The target is SixA, a phosphohistidine phosphatase from Desulfacinum, and the binder is a nanobody.

Target sequence: MRVYLMQHARPVPKEENPAQPLSPQGVGDAEAMGSRLAAAGVCPDVLFHSPKERAKETARIVREKLGGSGRMVERDDLAPLADPGSVLADLEAASGECLVVGHLPHLARLATRLLTGGLRDEPPLVKFEQGAVLCLVRDGEVWKVAWMLTPQWAAKA

Starting nanobody: QVQLVESGGGLVQAGGTLKLSCAASGSISSFETMAWYRQAPGKQRELVASINRNGRTYYADSVKGRFTISKDNAENTLYLRMNSLKPEDTAVYYCKAAEILRDKYVHYWGQGTQVTVSS

A model of the two together, with the target as the first chain:
């Protein structure tokens, strides 16, 4: 069973728009990432995203590139400073695949706690960047990194 | 609209056993997950155990092997059986439920029940 952890794509600065929607570069990055995920056969049953506009837009674009399947579900516990425990418990108990669009530091803490079997979430074991996707695979009672893809690599043929 | 009421807390000596209950005001069969959280004085609230609608469970490492989460859909009740209690288990224990309503993950919380473990 696989889980995909994605940091939202690049937003406009808060000074330009307080809601921080995706910048034009952020939209392009999310489209490129979505296309690469589609080519890799990524097909999550659900896409979780935080209430932040930048996360919602990232999830929407990726979902469209994946063929429009998978349910988008908003979660408050994906906020940048939220405790990762609730999302972690759901992922540990899940029987289906999901894609999670979140923020730092929360996403790095979540990934680290999954990889360490719940023992710790710092120091972070994964360096995210905006638009990057980490694929974790559950192997028995442990999670392992399958791959990580960044927008820089997704944009190149 | 969902109300959750915890009971079964109290004072217990280290090594003892306690069973917490959480009664829901409605059906629990549709919840995506139910969980127990706890908060000790001066600490952040932390997940203790969870159970999803398919009966799959998760336990925090600090309680694994000592605590058991279960639910009874017919009685609309969530349980936490706590064995081999330690002073560090002293906290207010909260019941939580979650469901997906349309496209939103909705959380419900109880008011909490105190558990005190004396050395």
């Amino acid at each position: 069973m696989r889980v995909y952890l994605m940091q939202h794509a690049r937003p406009v600065p808060k000074e330009e728009n307080p809601a921080q929607p995706l910048s034009p570069q952020g939209v392009g990055d999310a489209e490129a990432m979505g296309s690469r995920l589609a080519a890799a056969g990524v097909c999550p049953d659900v896409l979780f995203h935080s209430p932040k506009e930048r996360a919602k837009e990232t999830a929407r674009i990726v979902r469209e590139k994946l063929g429009g399947s998978g349910r988008m579900v908003e979660r408050d516990d994906l906020a940048p400073l939220a405790d990762p425990g609730s999302v972690l418990a759901d992922l540990e108990a899940a029987s289906g695949e999901c894609l999670v669009v979140g923020h730092l530091p929360h996403l790095a803490r979540l990934a680290t706690r999954l990889l360490t079997g719940g023992l710790r979430d710092e120091p972070p074991l994964v360096k995210f960047e905006q638009g990057a996707v980490l694929c974790l695979v559950r192997d028995g009672e442990v999670w392992k990194v399958a791959w990580m893809l960044t927008p820089q690599w997704a944009a190149k043929a | 609209q969902v109300q959750l009421v915890e009971s079964g807390g109290g004072l217990v000596q280290a090594g003892g056993t306690l069973k917490l209950s959480c009664a829901a005001s409605g059906s629990i069969s549709s919840f995506e997950t139910m969980a127990w959280y706890r908060q000790a004085p001066g600490k952040q609230r932390e997940l203790v155990a969870s159970i999803n609608r398919n009966g799959r469970t998760y336990y925090a490492d600090s309680v694994k092997g000592r605590f058991t989460i279960s639910k009874d859909n017919a009685e609309n009740t969530l349980y936490l059986r706590m064995n081999s209690l330690k002073p560090e288990d002293t906290a207010v224990y909260y019941c939580k439920a979650a469901e997906i309503l349309r496209d939103k993950y909705v959380h419900y919380w109880g008011q909490g029940t105190q558990v005190t473990v004396s050395s």

The site spans a target strand and loop, Arg71 to Asp77, and a helix and loop, Gly85 to Ser95. At the start, the nanobody's CDR3 pairs with the backbone of the strand, while CDR2 rests on the helix. Residues are numbered sequentially along each chain, rather than by an antibody scheme.

Every structure and binding outcome here is computed, not measured. Each trial changes the reference, the best design so far, beginning with the starting nanobody.

## Trial 1

How does T33R+R56I affect binding? It is predicted to impair it severely. In CDR1, Arg33 gains a salt bridge to the target's Asp90, which Thr33 only grazes. In CDR2, Ile56 escapes a like-charge encounter with the target's Arg138, but nearly loses touch with target Ala93, and the binder's Asn52 stops packing there too. Loosening around that alanine may outweigh the better charge pairing.

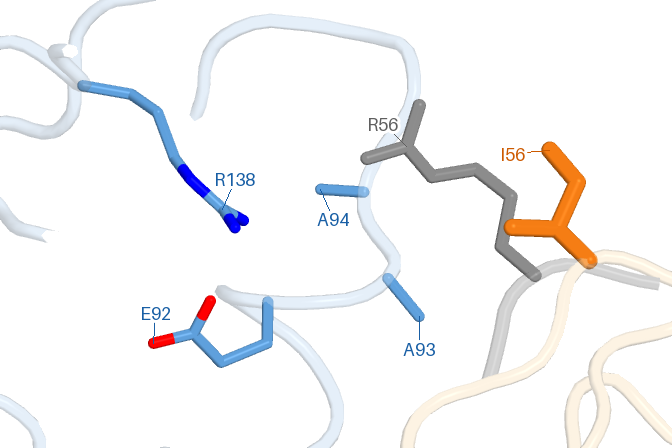
R56I near target Glu92, Ala93, Ala94 and Arg138, with the old side chain gray, the new one orange and target residues blue. Dashes in these pictures mark polar contacts in a single prediction; only those that persist from model to model count as bonds in the text.

## Trial 2

Should we expect N52T+Y105T to leave binding intact? No, the prediction is far worse, with no reliable bound structure. In the reference, CDR2's Asn52 hydrogen-bonds to the backbone of target Ala93. CDR3's Tyr105 pairs with the backbone of target Glu74, lies against Arg75 and hydrogen-bonds to Asp90. Short, branched threonines may unsettle both ends of the interface.

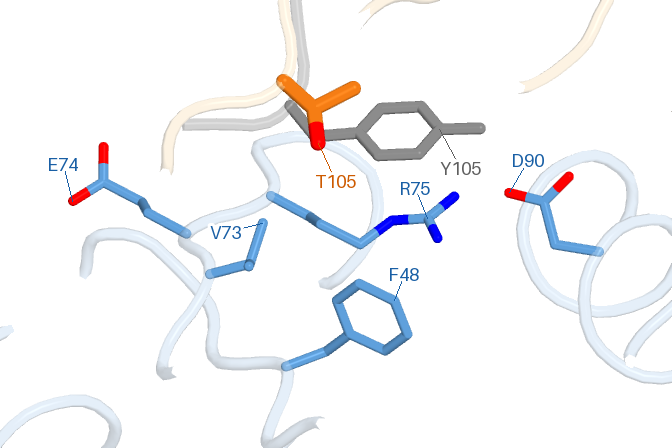
Y105T laid onto the reference pose, near target Val73, Glu74, Arg75 and Asp90.

## Trial 3

What would you expect from Y58K+D103E? Weaker binding, the model says. In CDR2, Tyr58 covers the target's Leu88, Ala89 and Glu92. Lys58 gains a salt bridge and a backbone hydrogen bond with Glu92, but leaves the other residues and brings positive charge near target Arg138. CDR3's Glu103 keeps the backbone pairing with target Glu74, so losing the ring is the likelier cost.

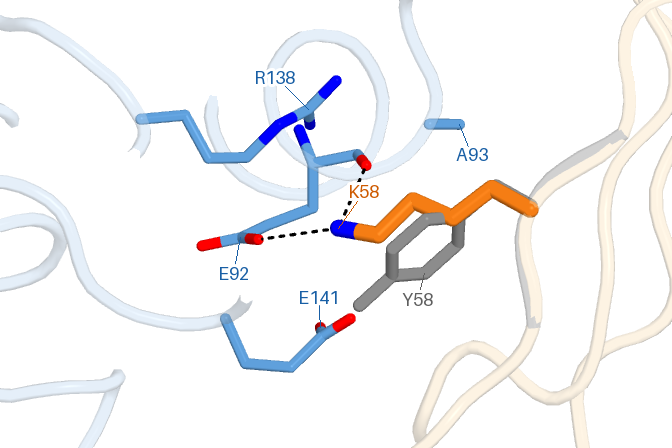
Y58K near target Glu92, Ala93 and Arg138, with the old binder laid onto the new pose.

## Trial 4

Is R56Y+Y58L a gain or a loss? Seemingly a large loss in predicted binding. Tyr56 finds no lasting contact where arginine lies on the target's Ala93, and Leu58 retains only Glu92 from the target patch that tyrosine covers. CDR2 appears to lose much of its grip on the helix.

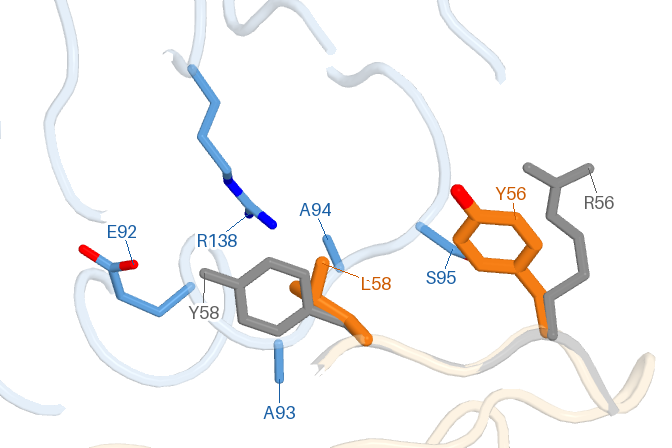
R56Y+Y58L near target Glu92, Ala93 and Arg138, with the old binder laid onto the new pose.

## Trial 5

Is L101P+Y105F a favourable change? No, it is modelled as unfavourable. Phe105 gives up the hydroxyl's bond to target Asp90, keeps its Glu74 and Arg75 contacts and adds packing on the target's Phe48 and Val73. The binder's Asn52 also eases off target Ala93. Neither residue at CDR3 position 101 steadily touches the target, though proline could distort the loop. The contacts don't settle which change is responsible.

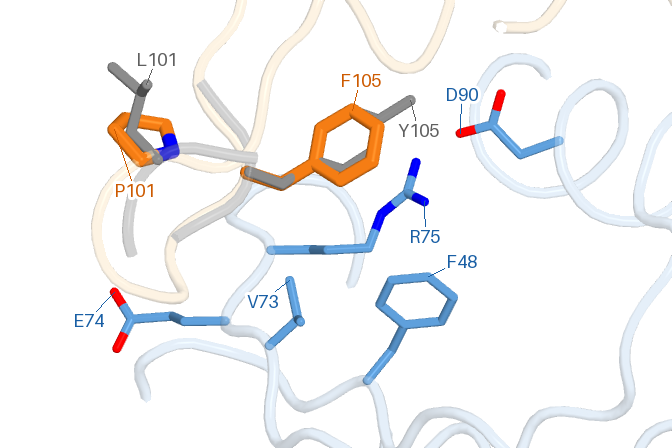
L101P+Y105F with target Phe48, Val73, Glu74, Arg75 and Asp90.

## Trial 6

With Y58L+H107Y, does the binder hold on any differently? Yes, its predicted hold weakens. CDR3's His107 only brushes the target, whereas Tyr107 hydrogen-bonds to the target's Arg75, Asp77 and Ser86. But Leu58 again gives up target Leu88 and Ala89, and the binder's Asn52 stops packing on target Ala93. The new bonds apparently cannot make up for a looser CDR2.

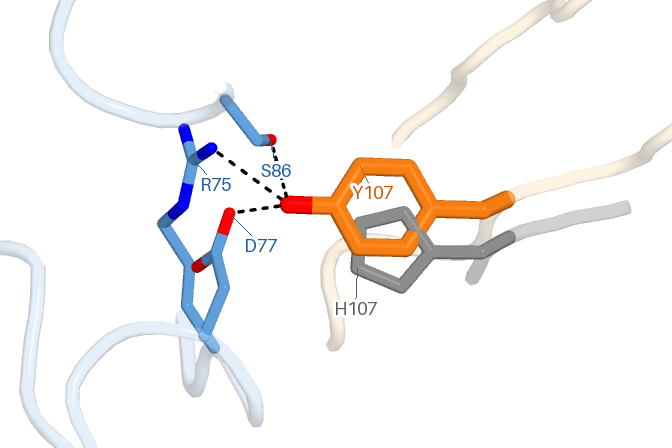
H107Y with target Arg75, Asp77 and Ser86.

## Trial 7

What does S50D+I100V do to binding? The model predicts that it impairs it. In CDR2, Asp50 sits more closely on the target's Ala89 than serine does, but puts a negative charge beside target Asp90. In CDR3, the smaller Val100 still packs on target Val73, as isoleucine does. Repulsion at position 50 is a plausible explanation.

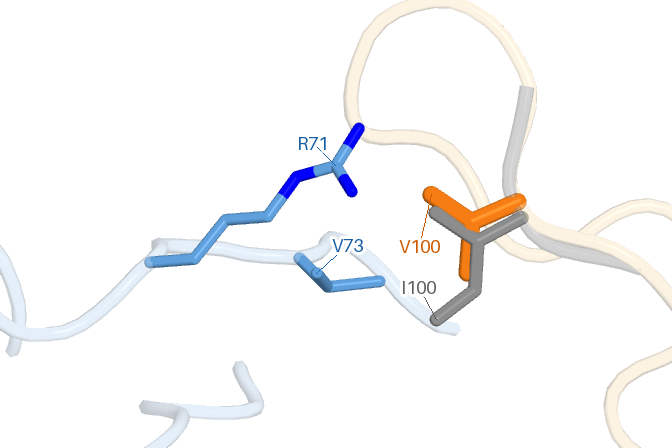
I100V beside target Arg71 and Val73.

## Trial 8

Does R56T+K96G preserve binding or alter it? It alters it, for the worse in the prediction. Thr56 no longer reaches the target's Ala93, and Gly96, at the base of CDR3, has no side chain to replace lysine's hydrogen bond to target Ser86. The binder shifts, and its Tyr58 leaves target Ala89. Either long side chain may help hold it in place.

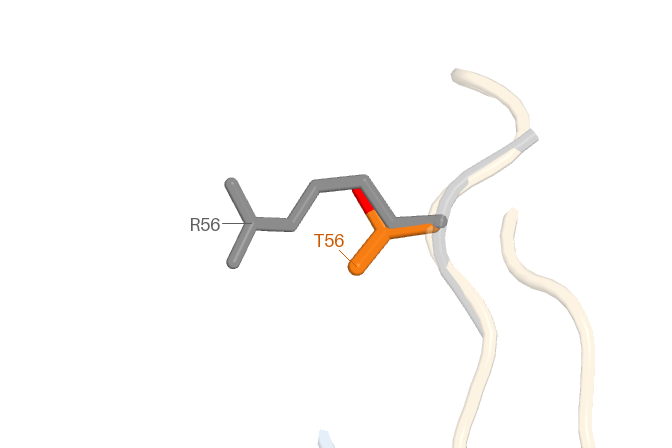
R56T, with the old binder laid onto the new pose and no target residue close enough to draw.

## Trial 9

What should happen with R56K+Y105F? Expect stronger binding, according to the model. Lys56 stays on the target's Ala93 and near Arg138, much like arginine. Phe105 loses the hydrogen bond to target Asp90, but adds packing on Val73 while keeping its Glu74 and Arg75 contacts. The hydroxyl therefore looks dispensable, which casts suspicion on the proline in trial 5. Both changes enter the reference.

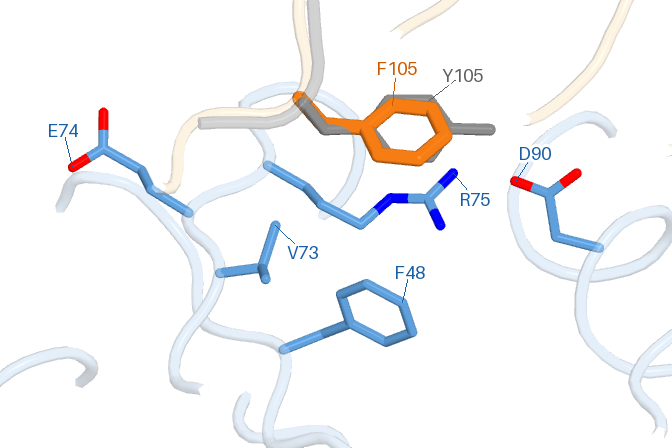
Y105F with target Phe48, Val73, Glu74, Arg75 and Asp90.

## Trial 10

Does I100W+F105R come out ahead or behind? Far behind in predicted binding, and the model cannot place the binder with confidence. In the reference, both original residues pack on the target's Val73. Tryptophan may be too bulky there, and Arg105 would bring positive charge toward target Arg75.

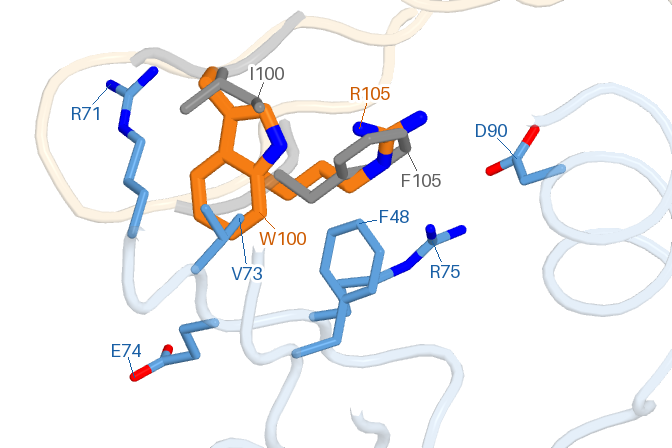
I100W+F105R laid onto the reference pose, near target Arg71, Val73, Glu74 and Arg75.

## Trial 11

Does S50I+K56R favour binding? Yes, the prediction is favourable. Ile50 packs on the target's Ala89 and Ala93, where serine merely skims Ala89, and a nonpolar side chain suits these methyl groups. The restored Arg56 now hydrogen-bonds to the backbone of target Glu92 and Ala94, despite nearby Arg138.

Elsewhere, the binder's Asn52 bonds to target Ser95, and its Lys64 and Lys104 form salt bridges with target Glu141 and Asp76, respectively. Its Tyr58 leaves target Leu88 and Ala89. This design becomes the reference.

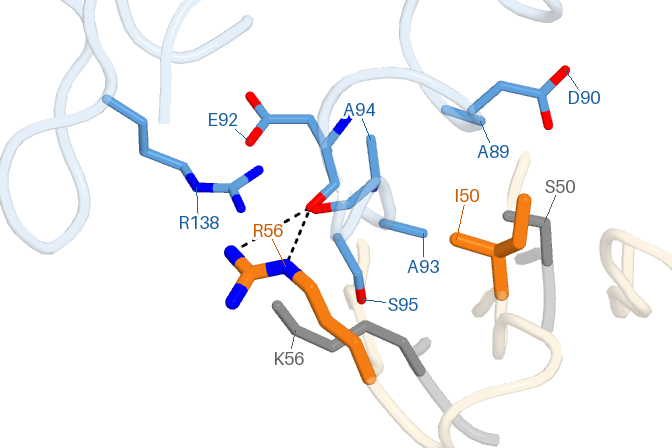
S50I+K56R with target Ala89, Glu92, Ala93, Ala94 and Arg138.

## Trial 12

Does I100L+F105W alter the binder's grip? Yes, it is predicted to lose hold badly. Leu100 packs on the target's Arg71 and Val73, as isoleucine now does. Trp105 keeps phenylalanine's contacts and adds a hydrogen bond to target Asp90. The binder's Asn52 stops packing on target Ala93, but the contacts don't explain so large a drop.

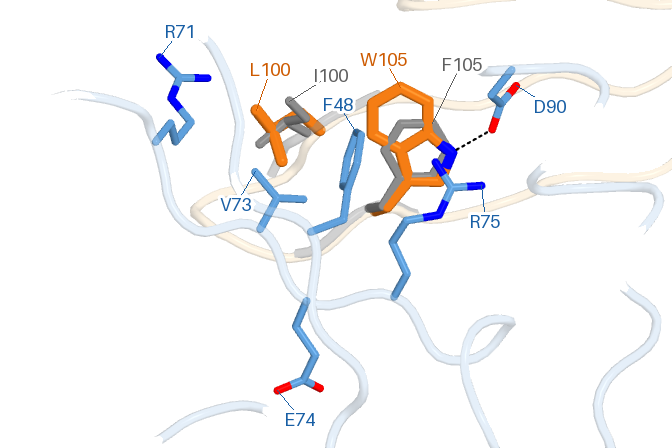
I100L+F105W with target Phe48, Arg71, Val73, Arg75 and Asp90.

## Trial 13

How does binding fare with N52L+Y58K? It is heavily impaired in the model. Leu52 still touches the target's Ala93, but cannot make asparagine's hydrogen bonds to that backbone and to Ser95. Lys58 forms a salt bridge with target Glu92, while the binder's Arg56 loses its bond to the Glu92 backbone and its packing on Ala93. The polar network at the helix end seems worth more than the new charge pair.

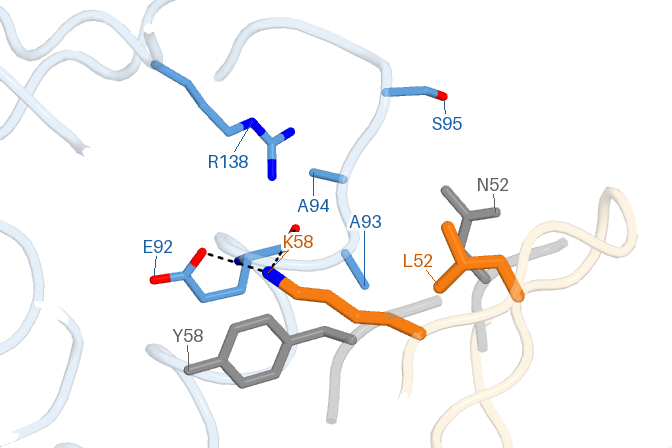
N52L+Y58K with target Glu92, Ala93, Ser95 and Arg138.

## Trial 14

Will Y58F+F105L leave binding as it is? No, it is predicted to change it for the better. Phe58 packs on the target's Glu92, as tyrosine does. Leu105 keeps the backbone pairing with target Glu74 and the packing on Arg75, but lets go of Phe48, Val73 and Asp90. The binder's Lys104 now lies against target Glu74. The contacts offer no clear reason for the gain, and both changes carry forward.

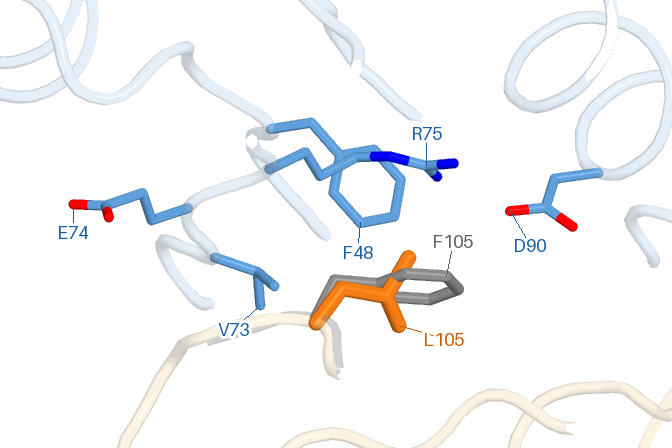
F105L near target Phe48, Val73, Glu74, Arg75 and Asp90.

## Trial 15

What can we expect of R56W+F58K? Much weaker binding, by the model's estimate. Trp56 lies on the target's Glu92 and Ala93, but lacks arginine's hydrogen bonds to the Glu92 and Ala94 backbone. Lys58 again forms a salt bridge with Glu92, and the binder's Asn52 loses its bond to target Ser95. Once more, a disrupted network at the helix end is the likely cost.

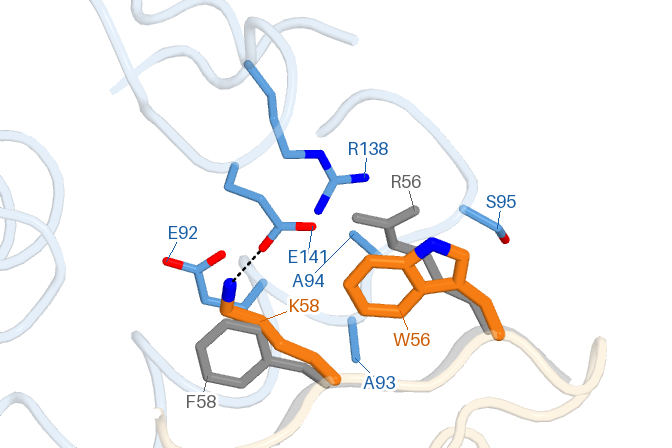
R56W+F58K with target Glu92, Ala93, Ala94, Ser95 and Arg138.

## The resulting design

The best design comes from trial 14 and differs from the start by S50I+Y58F+Y105L. It has a confidently modelled interface and is predicted to bind far better than the starting nanobody.

Its sequence: QVQLVESGGGLVQAGGTLKLSCAASGSISSFETMAWYRQAPGKQRELVAIINRNGRTFYADSVKGRFTISKDNAENTLYLRMNSLKPEDTAVYYCKAAEILRDKLVHYWGQGTQVTVSS

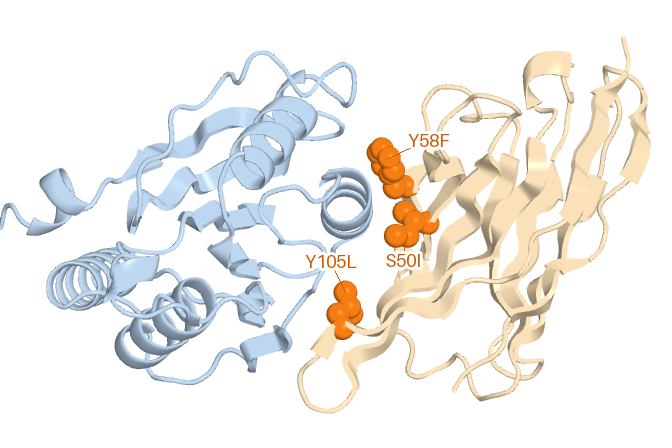
The whole final complex, with the target pale blue, the binder pale orange and the side chains that differ from the start as orange spheres.

## What this target wants

Because the changes come in pairs, preferences at single positions are inferences. Against the target's helix, the predictions favor nonpolar isoleucine at binder position 50, covering Ala89 and Ala93, and an aromatic ring at 58, lying on Glu92. They favor asparagine at 52 and arginine at 56 for hydrogen bonds around the helix end, with lysine also tolerated at 56.

Along the target's strand, they favor keeping the backbone pairing of binder residues 103 and 105 with Glu74, isoleucine at 100, and a medium-sized nonpolar residue, leucine or phenylalanine, at 105. The binder's Lys96 bonds to target Ser86, while its Lys64, Asp103 and Lys104 meet opposite charges on the target.

The predictions argue against negative charge at binder position 50, replacing Asn52, uncharged residues at 56, lysine or leucine at 58, and threonine, arginine or tryptophan at 105. Above all, they favor preserving CDR2's fit around the target's Ala93 over adding a salt bridge at its expense.